Antibody Fv variants against an AraC-like DNA-binding protein

The target is the AraC-like DNA-binding protein from Luteibacter rhizovicinus, and the binder is an antibody Fv, a heavy-chain and a light-chain variable domain.

Target sequence: MPAIDPRYRRIKSYIEKNLDDSELDAASIQAVFGLSRATLYRLFDEVGGITRYIRDSRLTAAYNHLQQHPSCNLTWLLYELGFASERQFQRSFRARFGVSPAQWRERCRHREDGYECVLDFA

Starting design: VH: QVQLVQSGAEVKKPGASVKVSCKASGYSFANQFMNWVRQAPGQGLEWIGVILAPISETWLDQKFKDRVTITVDKSTSTAYMELSSLRSEDTAVYYCARGRVLFPEKNYWGQGTLVTVSS VL: EIVLTQSPATLSLSPGERATLSCRASESVSSGGTNYLNWFQQKPGQPPKLLIHAGSTLKSGVPSRFSGSGSGTDFTLTISSLEPEDFAVYFCQQIYKLPLTFGGGTKVEIK

In silico complex, binder last:
Amino acid sequence: MPAIDPRYRRIKSYIEKNLDDSELDAASIQAVFGLSRATLYRLFDEVGGITRYIRDSRLTAAYNHLQQHPSCNLTWLLYELGFASERQFQRSFRARFGVSPAQWRERCRHREDGYECVLDFA
Amino acid sequence: QVQLVQSGAEVKKPGASVKVSCKASGYSFANQFMNWVRQAPGQGLEWIGVILAPISETWLDQKFKDRVTITVDKSTSTAYMELSSLRSEDTAVYYCARGRVLFPEKNYWGQGTLVTVSS
Amino acid sequence: EIVLTQSPATLSLSPGERATLSCRASESVSSGGTNYLNWFQQKPGQPPKLLIHAGSTLKSGVPSRFSGSGSGTDFTLTISSLEPEDFAVYFCQQIYKLPLTFGGGTKVEIK
């Protein structure tokens, strides 16, 4: 049922475009969309709550990026996706996927390319 | 609203140093990259380097390695670029910039700081 | 160092004409199906403004008359019908390897 509410889809899109903001949380989303806490939590109830949704979205993005770019610098990736520290990233990733980011990267390594993820700016 | 605000124009003599500041607002600076780019009058753009604020780690273009220091002050959300042993060819507009591969819509540039090096 | 060569250096055209700008890289800036090349527009006294990322994806709010194409070492920016505000300098930028590098620019000027 949350997929039918247009506010749910707008908030999902906003989260995906702002995962880089380490201060993205329920309160900041409430401010942007003019929503009560109760309404926001109800919209995301079926996916385990807004806080869990944000965390899982970041972890999924990291997992998929490492699959596509196994030479990616992990320090760049975790800060690009709004994790507060390497410790937080490592612990959350292992809890979600059962392996460390480095182990997942090594399993995905199938080619030798020179792409340097940490250095992709400006 | 993300904003990068740089320090004002500077006039320097050859051999001096200049330190340009870039204050970030409207996003979480403490976990972010900040690039420095310059543009001599009527010329193209030249990347100087980048800092990763959380760990204060820098990557510099080799042509600047011995003359440039890039730093951050997380408590004021301000990045700094210091260029030493100034020459006339260092006369340029210096920009701080934030660009994103995974968040490509988040491309932000400071207004620029003109540094003039003249005798 | 990846050298980006833009051509022509100057493109003199009238409003309503089609502009085609070239950027050639000294080595591939593509990996994993992604093109690590951006296009910027710059007007006098202003910082560069991002138009296109990933070789062909328009930044939100950029008019549809702008398009980007290419892969590997050869990239093109096309302006289908020039408007008065499009007369500016255009830079390509690679973000594949350090040091990050820019092309020398193409000035699009009114004939």

The structures here are computed models, and every statement about better or worse binding rests on scores computed from those models, not on measurements. Residues are numbered sequentially along each chain.

The first mutant carries one substitution in CDR-H3, heavy-chain F103V. It is predicted to bind more weakly than the starting design, which remains the current lead. In the lead, F103 packs against K17, L19, D20, E80 and L81 of the target, a pocket with both greasy and charged walls. The model does not settle V103 into any reliable position there. Valine is much smaller than phenylalanine and has no ring, so it probably cannot cover the same surface.

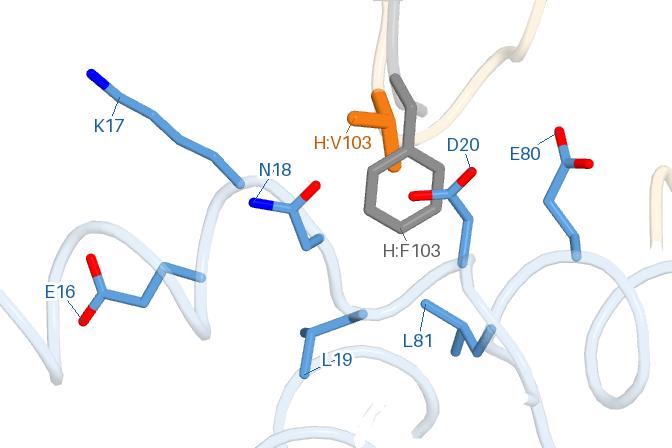
Close-up of heavy-chain F103V near target residues K17, L19, D20, E80 and L81, with the old side chain gray, the new one orange and the target blue. Only one of the repeated predictions is pictured each time, with dashes for its possible hydrogen bonds; the text follows the consensus of the predictions, so the two can differ.

The next mutant has the light-chain substitution L98Y, in CDR-L3. It scores about level with the current lead in predicted binding, so the lead stays as it is. L98 has no lasting contact with the target, whereas Y98 packs on L119 and F121, and heavy-chain V101 now packs on the target's W76. The added contacts bring no predicted gain, and the contacts alone don't say why.

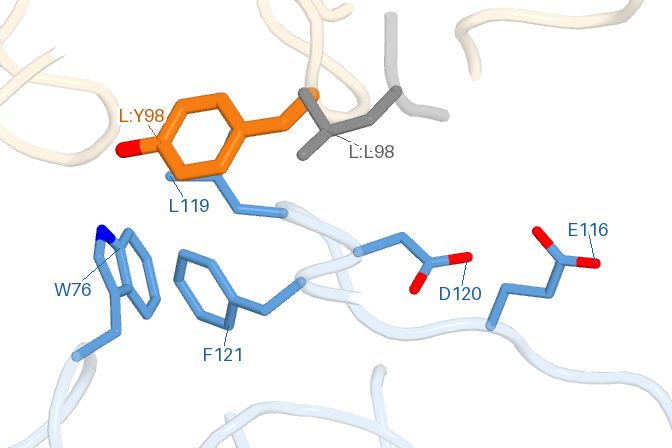
Close-up of light-chain L98Y, with target residues W76, L119 and F121 among those drawn.

Two substitutions come together in the following mutant: heavy-chain F103Y and light-chain Q93F. It is predicted to bind worse than the current lead and is not carried forward. Y103 keeps the aromatic ring but loses a confident placement against K17, L19, D20, E80 and L81. Light-chain Q93, in CDR-L3, touches nothing steadily to begin with, and F93 is not placed reliably either. The extra hydroxyl may suit the greasy part of the F103 pocket poorly, but with two changes made at once the loss can't be pinned on either.

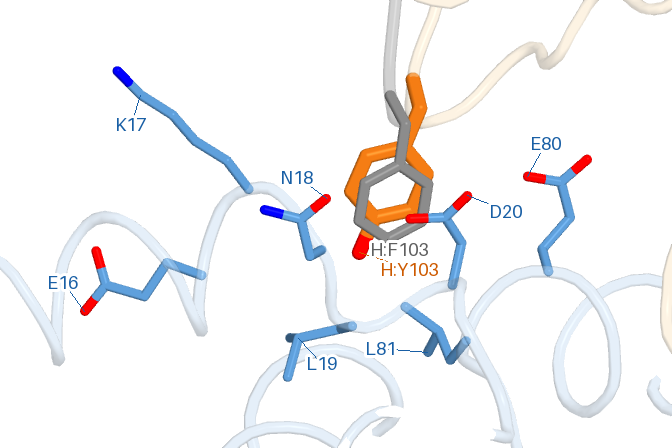
Close-up of heavy-chain F103Y, with target residues K17, L19, D20, E80 and L81 among those drawn.

Heavy-chain V101K and F103R, both in CDR-H3, are paired in the next mutant. The pair is expected to reduce affinity, and the lead does not change. V101 only grazes W76, E80 and Y115 of the target, while F103 holds its broad packing surface. Neither K101 nor R103 finds a dependable position. Putting two positive charges where two hydrophobic side chains sat probably costs packing, though the separate shares are unknown.

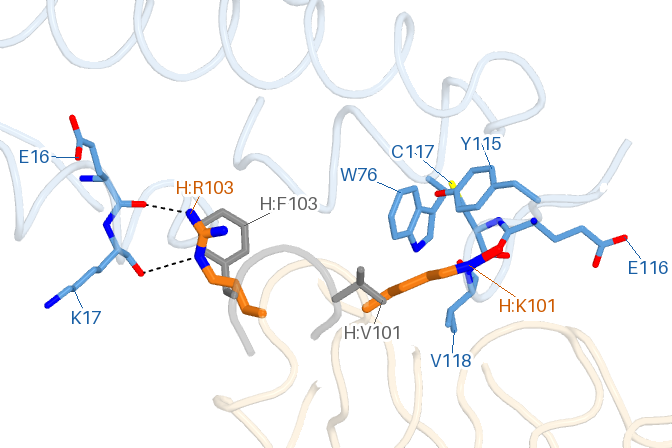
Close-up of heavy-chain V101K and F103R, with target residues K17, W76 and Y115 among those drawn.

A single substitution, heavy-chain L102R, defines the next mutant. It scores far below the current lead in predicted binding, so the lead holds. L102 packs on E80 and L81 of the target, and its backbone hydrogen bonds to E80. R102 has no trustworthy pose. Arginine might be expected to pair with acidic E80, yet the prediction drops steeply, which suggests that a greasy side chain matters more here than a charge.

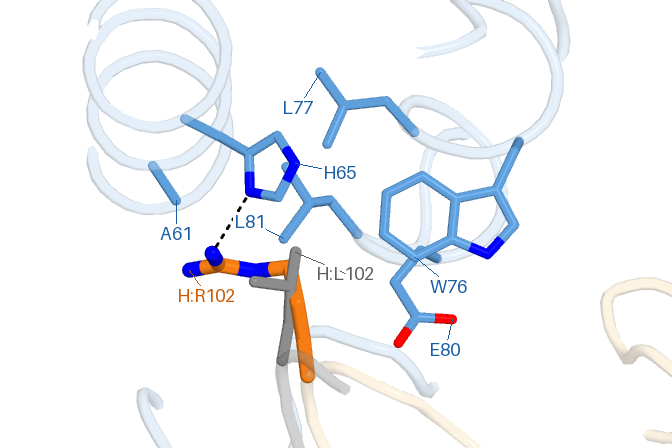
Close-up of heavy-chain L102R, with target residues H65, W76, L77, E80 and L81 among those drawn.

The next mutant joins heavy-chain N31L, in CDR-H1, to heavy-chain F103R. It is predicted to bind more weakly than the current lead and is set aside. N31 hydrogen bonds to S22 of the target, something a leucine side chain cannot do, and F103 again gives up its packing. Both new side chains are poorly defined in the model. The loss of a polar contact and the loss of an aromatic one are both plausible causes, and this mutant can't separate them.

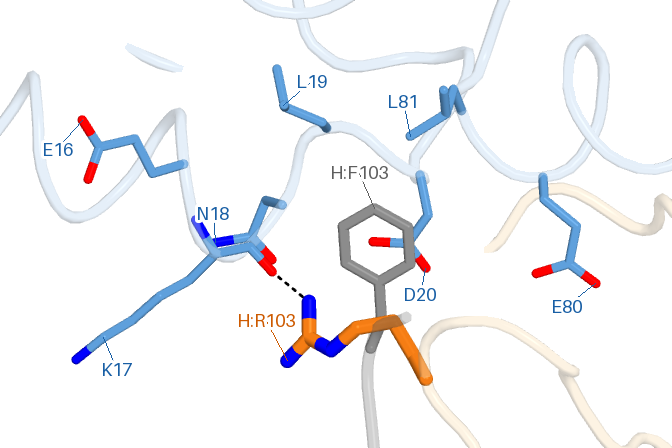
Close-up of heavy-chain F103R, with target residues K17, L19, D20, E80 and L81 among those drawn.

Heavy-chain F103R then appears by itself. Alone, it still scores below the current lead, which stays in place. The packing on K17, L19, D20, E80 and L81 is replaced by an arginine with no confident position. Losing the hydrophobic ring is the likely reason, even with acidic D20 and E80 nearby. This single change is enough for a worse prediction, so what V101K and N31L contributed in the two earlier pairs remains open.

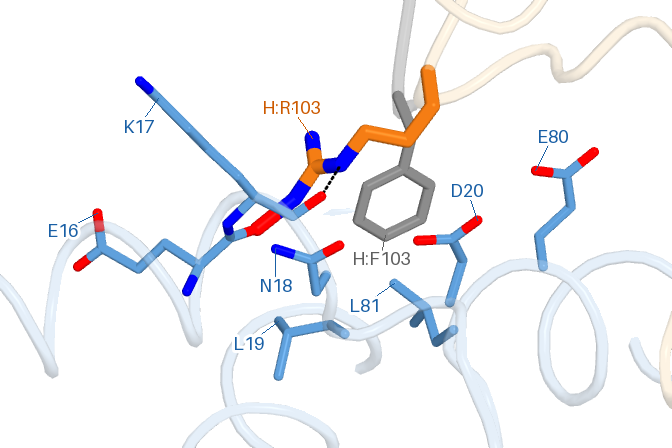
Close-up of heavy-chain F103R on its own, with target residues K17, L19, D20, E80 and L81 among those drawn.

In the light chain, L100F changes one CDR-L3 residue. This mutant is predicted to bind more tightly than the current lead and takes its place. L100 makes no steady contact, while F100 packs on the target's W76. Around it, heavy-chain F33 gains packing on Y79 and E80, and heavy-chain V50 gains W76; in exchange, heavy-chain F103 loses its packing on E80 and light-chain Y96 its packing on Y115. An aromatic ring next to tryptophan is a sensible match, and probably helps here.

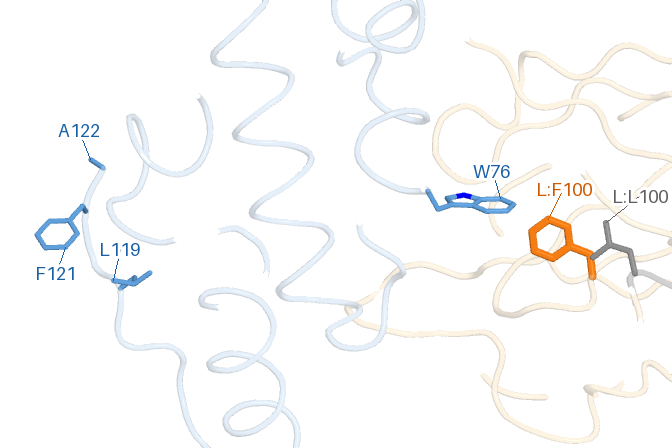
Close-up of light-chain L100F, with target residues W76, L119 and F121 among those drawn.

Built on that new lead, the next mutant combines heavy-chain Q32P in CDR-H1 with heavy-chain G99M in CDR-H3. It is predicted to bind far better and becomes the current lead. Q32 was only brushing D20, whereas P32 packs on the target's Y79. G99 and M99 both lack a steady contact. The gain comes despite losses: heavy-chain N31 lets go of S22, and heavy-chain R98 gives up a salt bridge with D20. Proline's nonpolar surface against the tyrosine ring may be part of the answer, but the two substitutions are never tested apart.

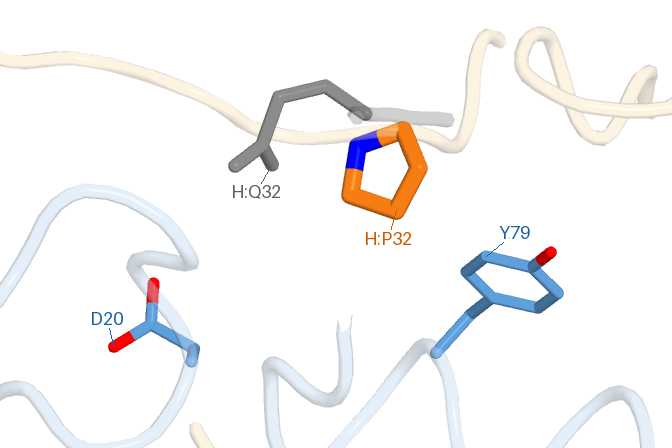
Close-up of heavy-chain Q32P with target residues D20 and Y79.

Three substitutions follow in one mutant: heavy-chain F33M, heavy-chain F103I and light-chain F100W. Its predicted binding is far worse, and the lead is kept. In the lead, F33 in CDR-H1 packs on W76, Y79 and E80, and F103 packs on K17, L19, D20 and L81; F100 has no steady contact in this model. None of the three replacements is placed with confidence. Two aromatic rings that touch the target are lost together, a likely source of the drop, though no one substitution can be singled out.

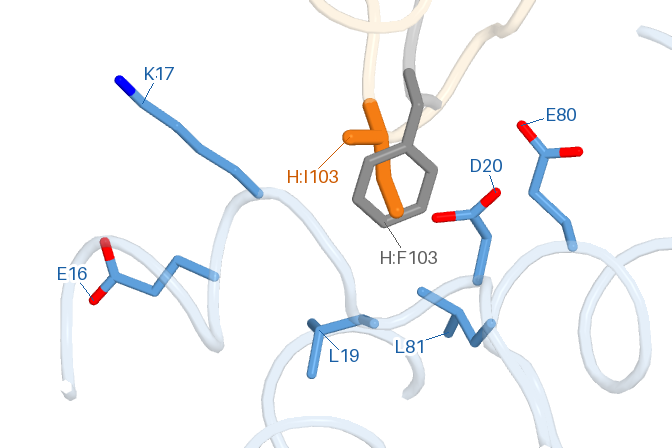
Close-up of heavy-chain F103I, with target residues K17, L19, D20, E80 and L81 among those drawn.

Heavy-chain L52Q, in CDR-H2, is next combined with heavy-chain F103V. The mutant is expected to reduce affinity severely, so the lead stands. L52 packs on the target's Y79, and F103 on K17, L19, D20 and L81; the model is unsure where Q52 and V103 go. Glutamine is polar where leucine was greasy, and valine is smaller than phenylalanine, so both changes probably weaken packing, in unknown proportion.

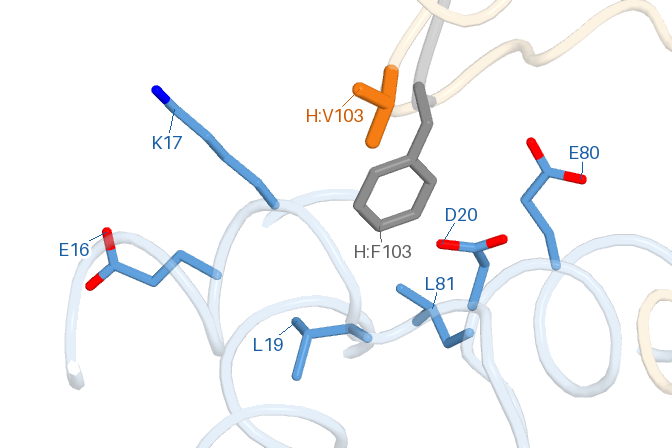
Close-up of heavy-chain F103V in this pair, with target residues K17, L19, D20, E80 and L81 among those drawn.

Heavy-chain N31L now returns as a lone substitution. It scores below the current lead in predicted binding and is not kept. Neither N31 nor L31 holds a steady contact with the target in this background, so the contacts offer no explanation.

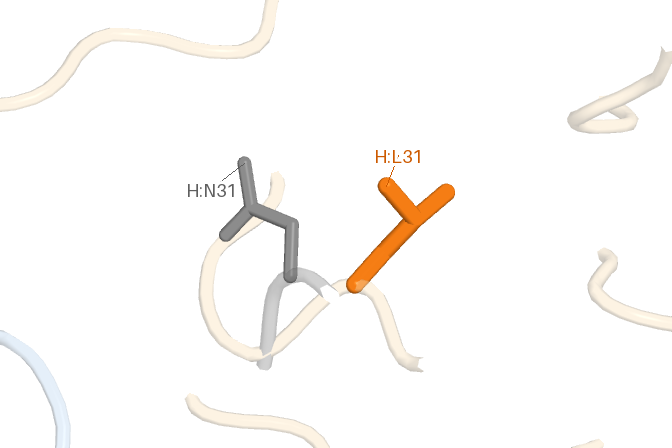
Close-up of heavy-chain N31L, where no target residue is close enough to be drawn.

The next mutant swaps two aromatic residues for tyrosine, heavy-chain F33Y and W59Y. It is predicted to bind far more weakly, and the lead is unchanged. Y33 gains a hydrogen bond to the backbone of W76 and still packs on W76 and E80, but loses Y79. W59, in CDR-H2, packs on W76, while Y59 has no lasting contact. Heavy-chain F103 regains packing on E80, evidently without making up the difference. The smaller ring at 59 may simply fall short of W76, though the pair leaves the blame shared.

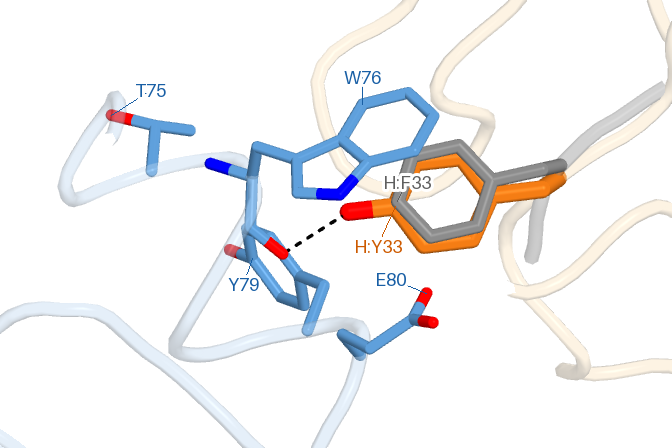
Close-up of heavy-chain F33Y with target residues T75, W76, Y79 and E80.

Three more substitutions arrive together: heavy-chain R100G and V101I in CDR-H3, and light-chain K59Q in CDR-L2. This mutant is predicted to bind better than the current lead and replaces it. R100 had salt bridges with D20 and E80 and a hydrogen bond to the backbone of E80; G100 only skims E80. I101 keeps what V101 had, packing on W76 and a hydrogen bond from its backbone to E80. Light-chain residue 59 has no steady contact before or after. Elsewhere in the heavy chain, W59 gains packing on T75, L102 on L77, and F103 a backbone hydrogen bond to E80. These new contacts may outweigh the lost charges, but which substitution brings them is unresolved.

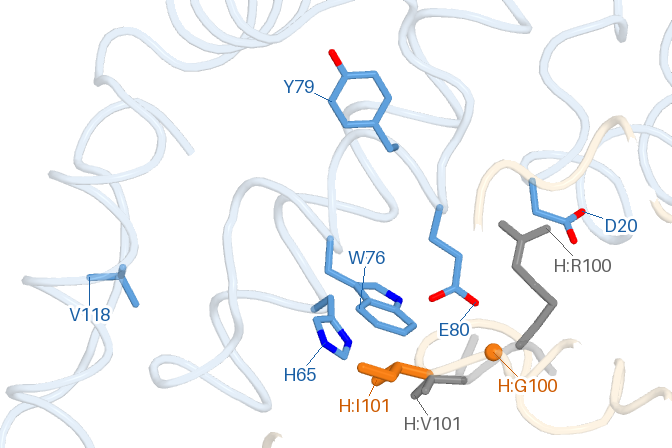
Close-up of heavy-chain R100G and V101I, with target residues D20, W76, Y79 and E80 among those drawn.

Heavy-chain F33N and M99L make up the next mutant. It scores far below the current lead in predicted binding and is dropped. F33 packs on W76, Y79 and E80; N33 keeps only W76. Residue 99 grazes W76 as methionine and as leucine. Heavy-chain L52 also shifts its packing from Y79 to T75. A small polar side chain in place of an aromatic one is the likelier cause, though M99L was not tested alone.

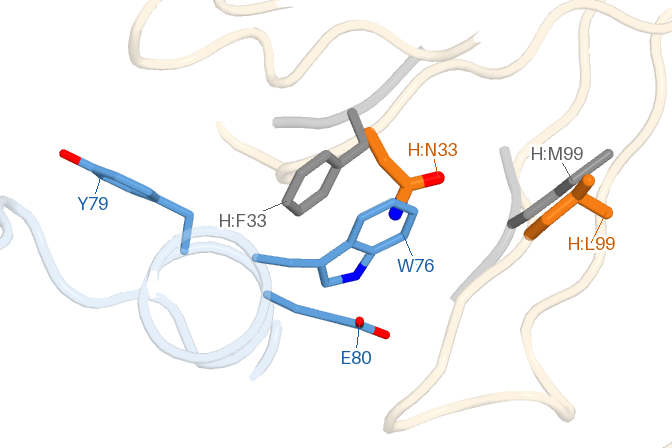
Close-up of heavy-chain F33N and M99L with target residues W76, Y79 and E80.

The last mutant pairs heavy-chain F103L with light-chain Y96N. It is predicted to bind far worse than the current lead, which therefore stays. L103 keeps its backbone hydrogen bond to E80 but packs only on D20, losing K17, L19, E80 and L81. In CDR-L3, Y96 packs on the target's H69 and its backbone hydrogen bonds there; N96 has no steady contact. Heavy-chain W59 also loses T75. Reduced aromatic packing on both chains fits the drop, with the shares unknown.

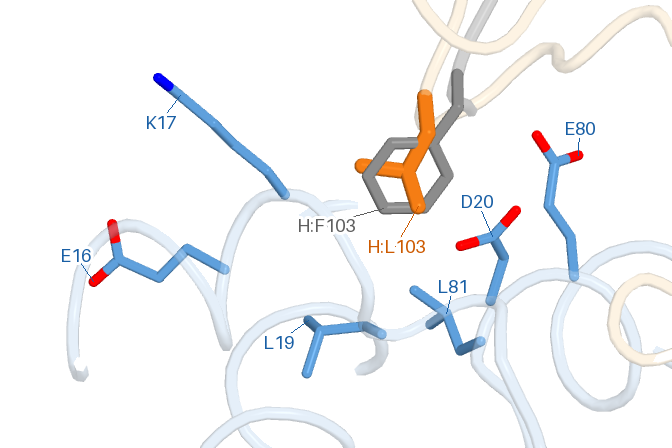
Close-up of heavy-chain F103L, with target residues K17, L19, D20, E80 and L81 among those drawn.

The overall best is thus the mutant with R100G, V101I and K59Q added to the earlier L100F, Q32P and G99M. It is predicted to bind far better than the starting design.

Final design: VH: QVQLVQSGAEVKKPGASVKVSCKASGYSFANPFMNWVRQAPGQGLEWIGVILAPISETWLDQKFKDRVTITVDKSTSTAYMELSSLRSEDTAVYYCARMGILFPEKNYWGQGTLVTVSS VL: EIVLTQSPATLSLSPGERATLSCRASESVSSGGTNYLNWFQQKPGQPPKLLIHAGSTLQSGVPSRFSGSGSGTDFTLTISSLEPEDFAVYFCQQIYKLPFTFGGGTKVEIK

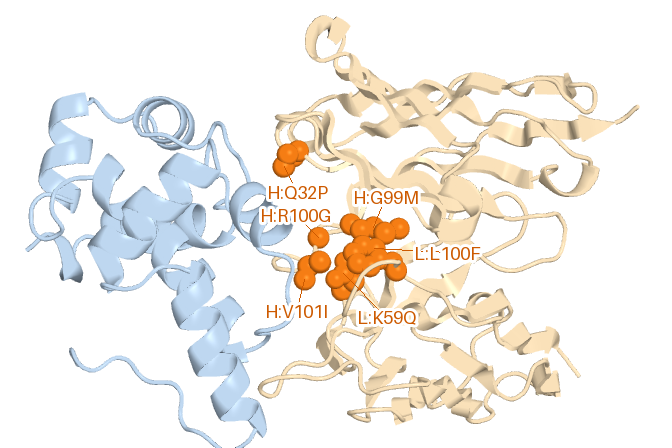
The whole final complex, with the target pale blue, the binder pale orange and the side chains that differ from the start shown as orange spheres.

What the predictions favor is a mostly hydrophobic, aromatic-rich binder surface on the target helix carrying W76, Y79, E80 and L81, reaching across to K17, L19 and D20. Heavy-chain 103 wants phenylalanine: valine and arginine each score worse alone, and tyrosine, isoleucine and leucine do so in combinations. Heavy-chain 102 wants a greasy residue such as leucine, since arginine alone is costly. Heavy-chain 33 also seems to want phenylalanine, as every mutant replacing it falls far, though always with other changes present.

Around W76 and Y79, the predictions favor phenylalanine at light-chain 100, the one gain traced to a single substitution. Proline at heavy-chain 32 and isoleucine at 101 belong to improved combinations, so their own value is less certain. Leucine at heavy-chain 52, tryptophan at heavy-chain 59 and tyrosine at light-chain 96 look worth keeping, on evidence from paired changes only.

Charge needs more care. Heavy-chain K106 forms a salt bridge with D20 in the final model, but it was never varied. The salt bridges of R100 proved dispensable in a combination that improved, so an acidic target residue does not by itself call for a basic partner. The advice is to avoid arginine at 102 and 103, to be wary of small or polar replacements at 33 and 103, and to leave heavy-chain N31 alone, even though its contacts don't explain why leucine scores worse there.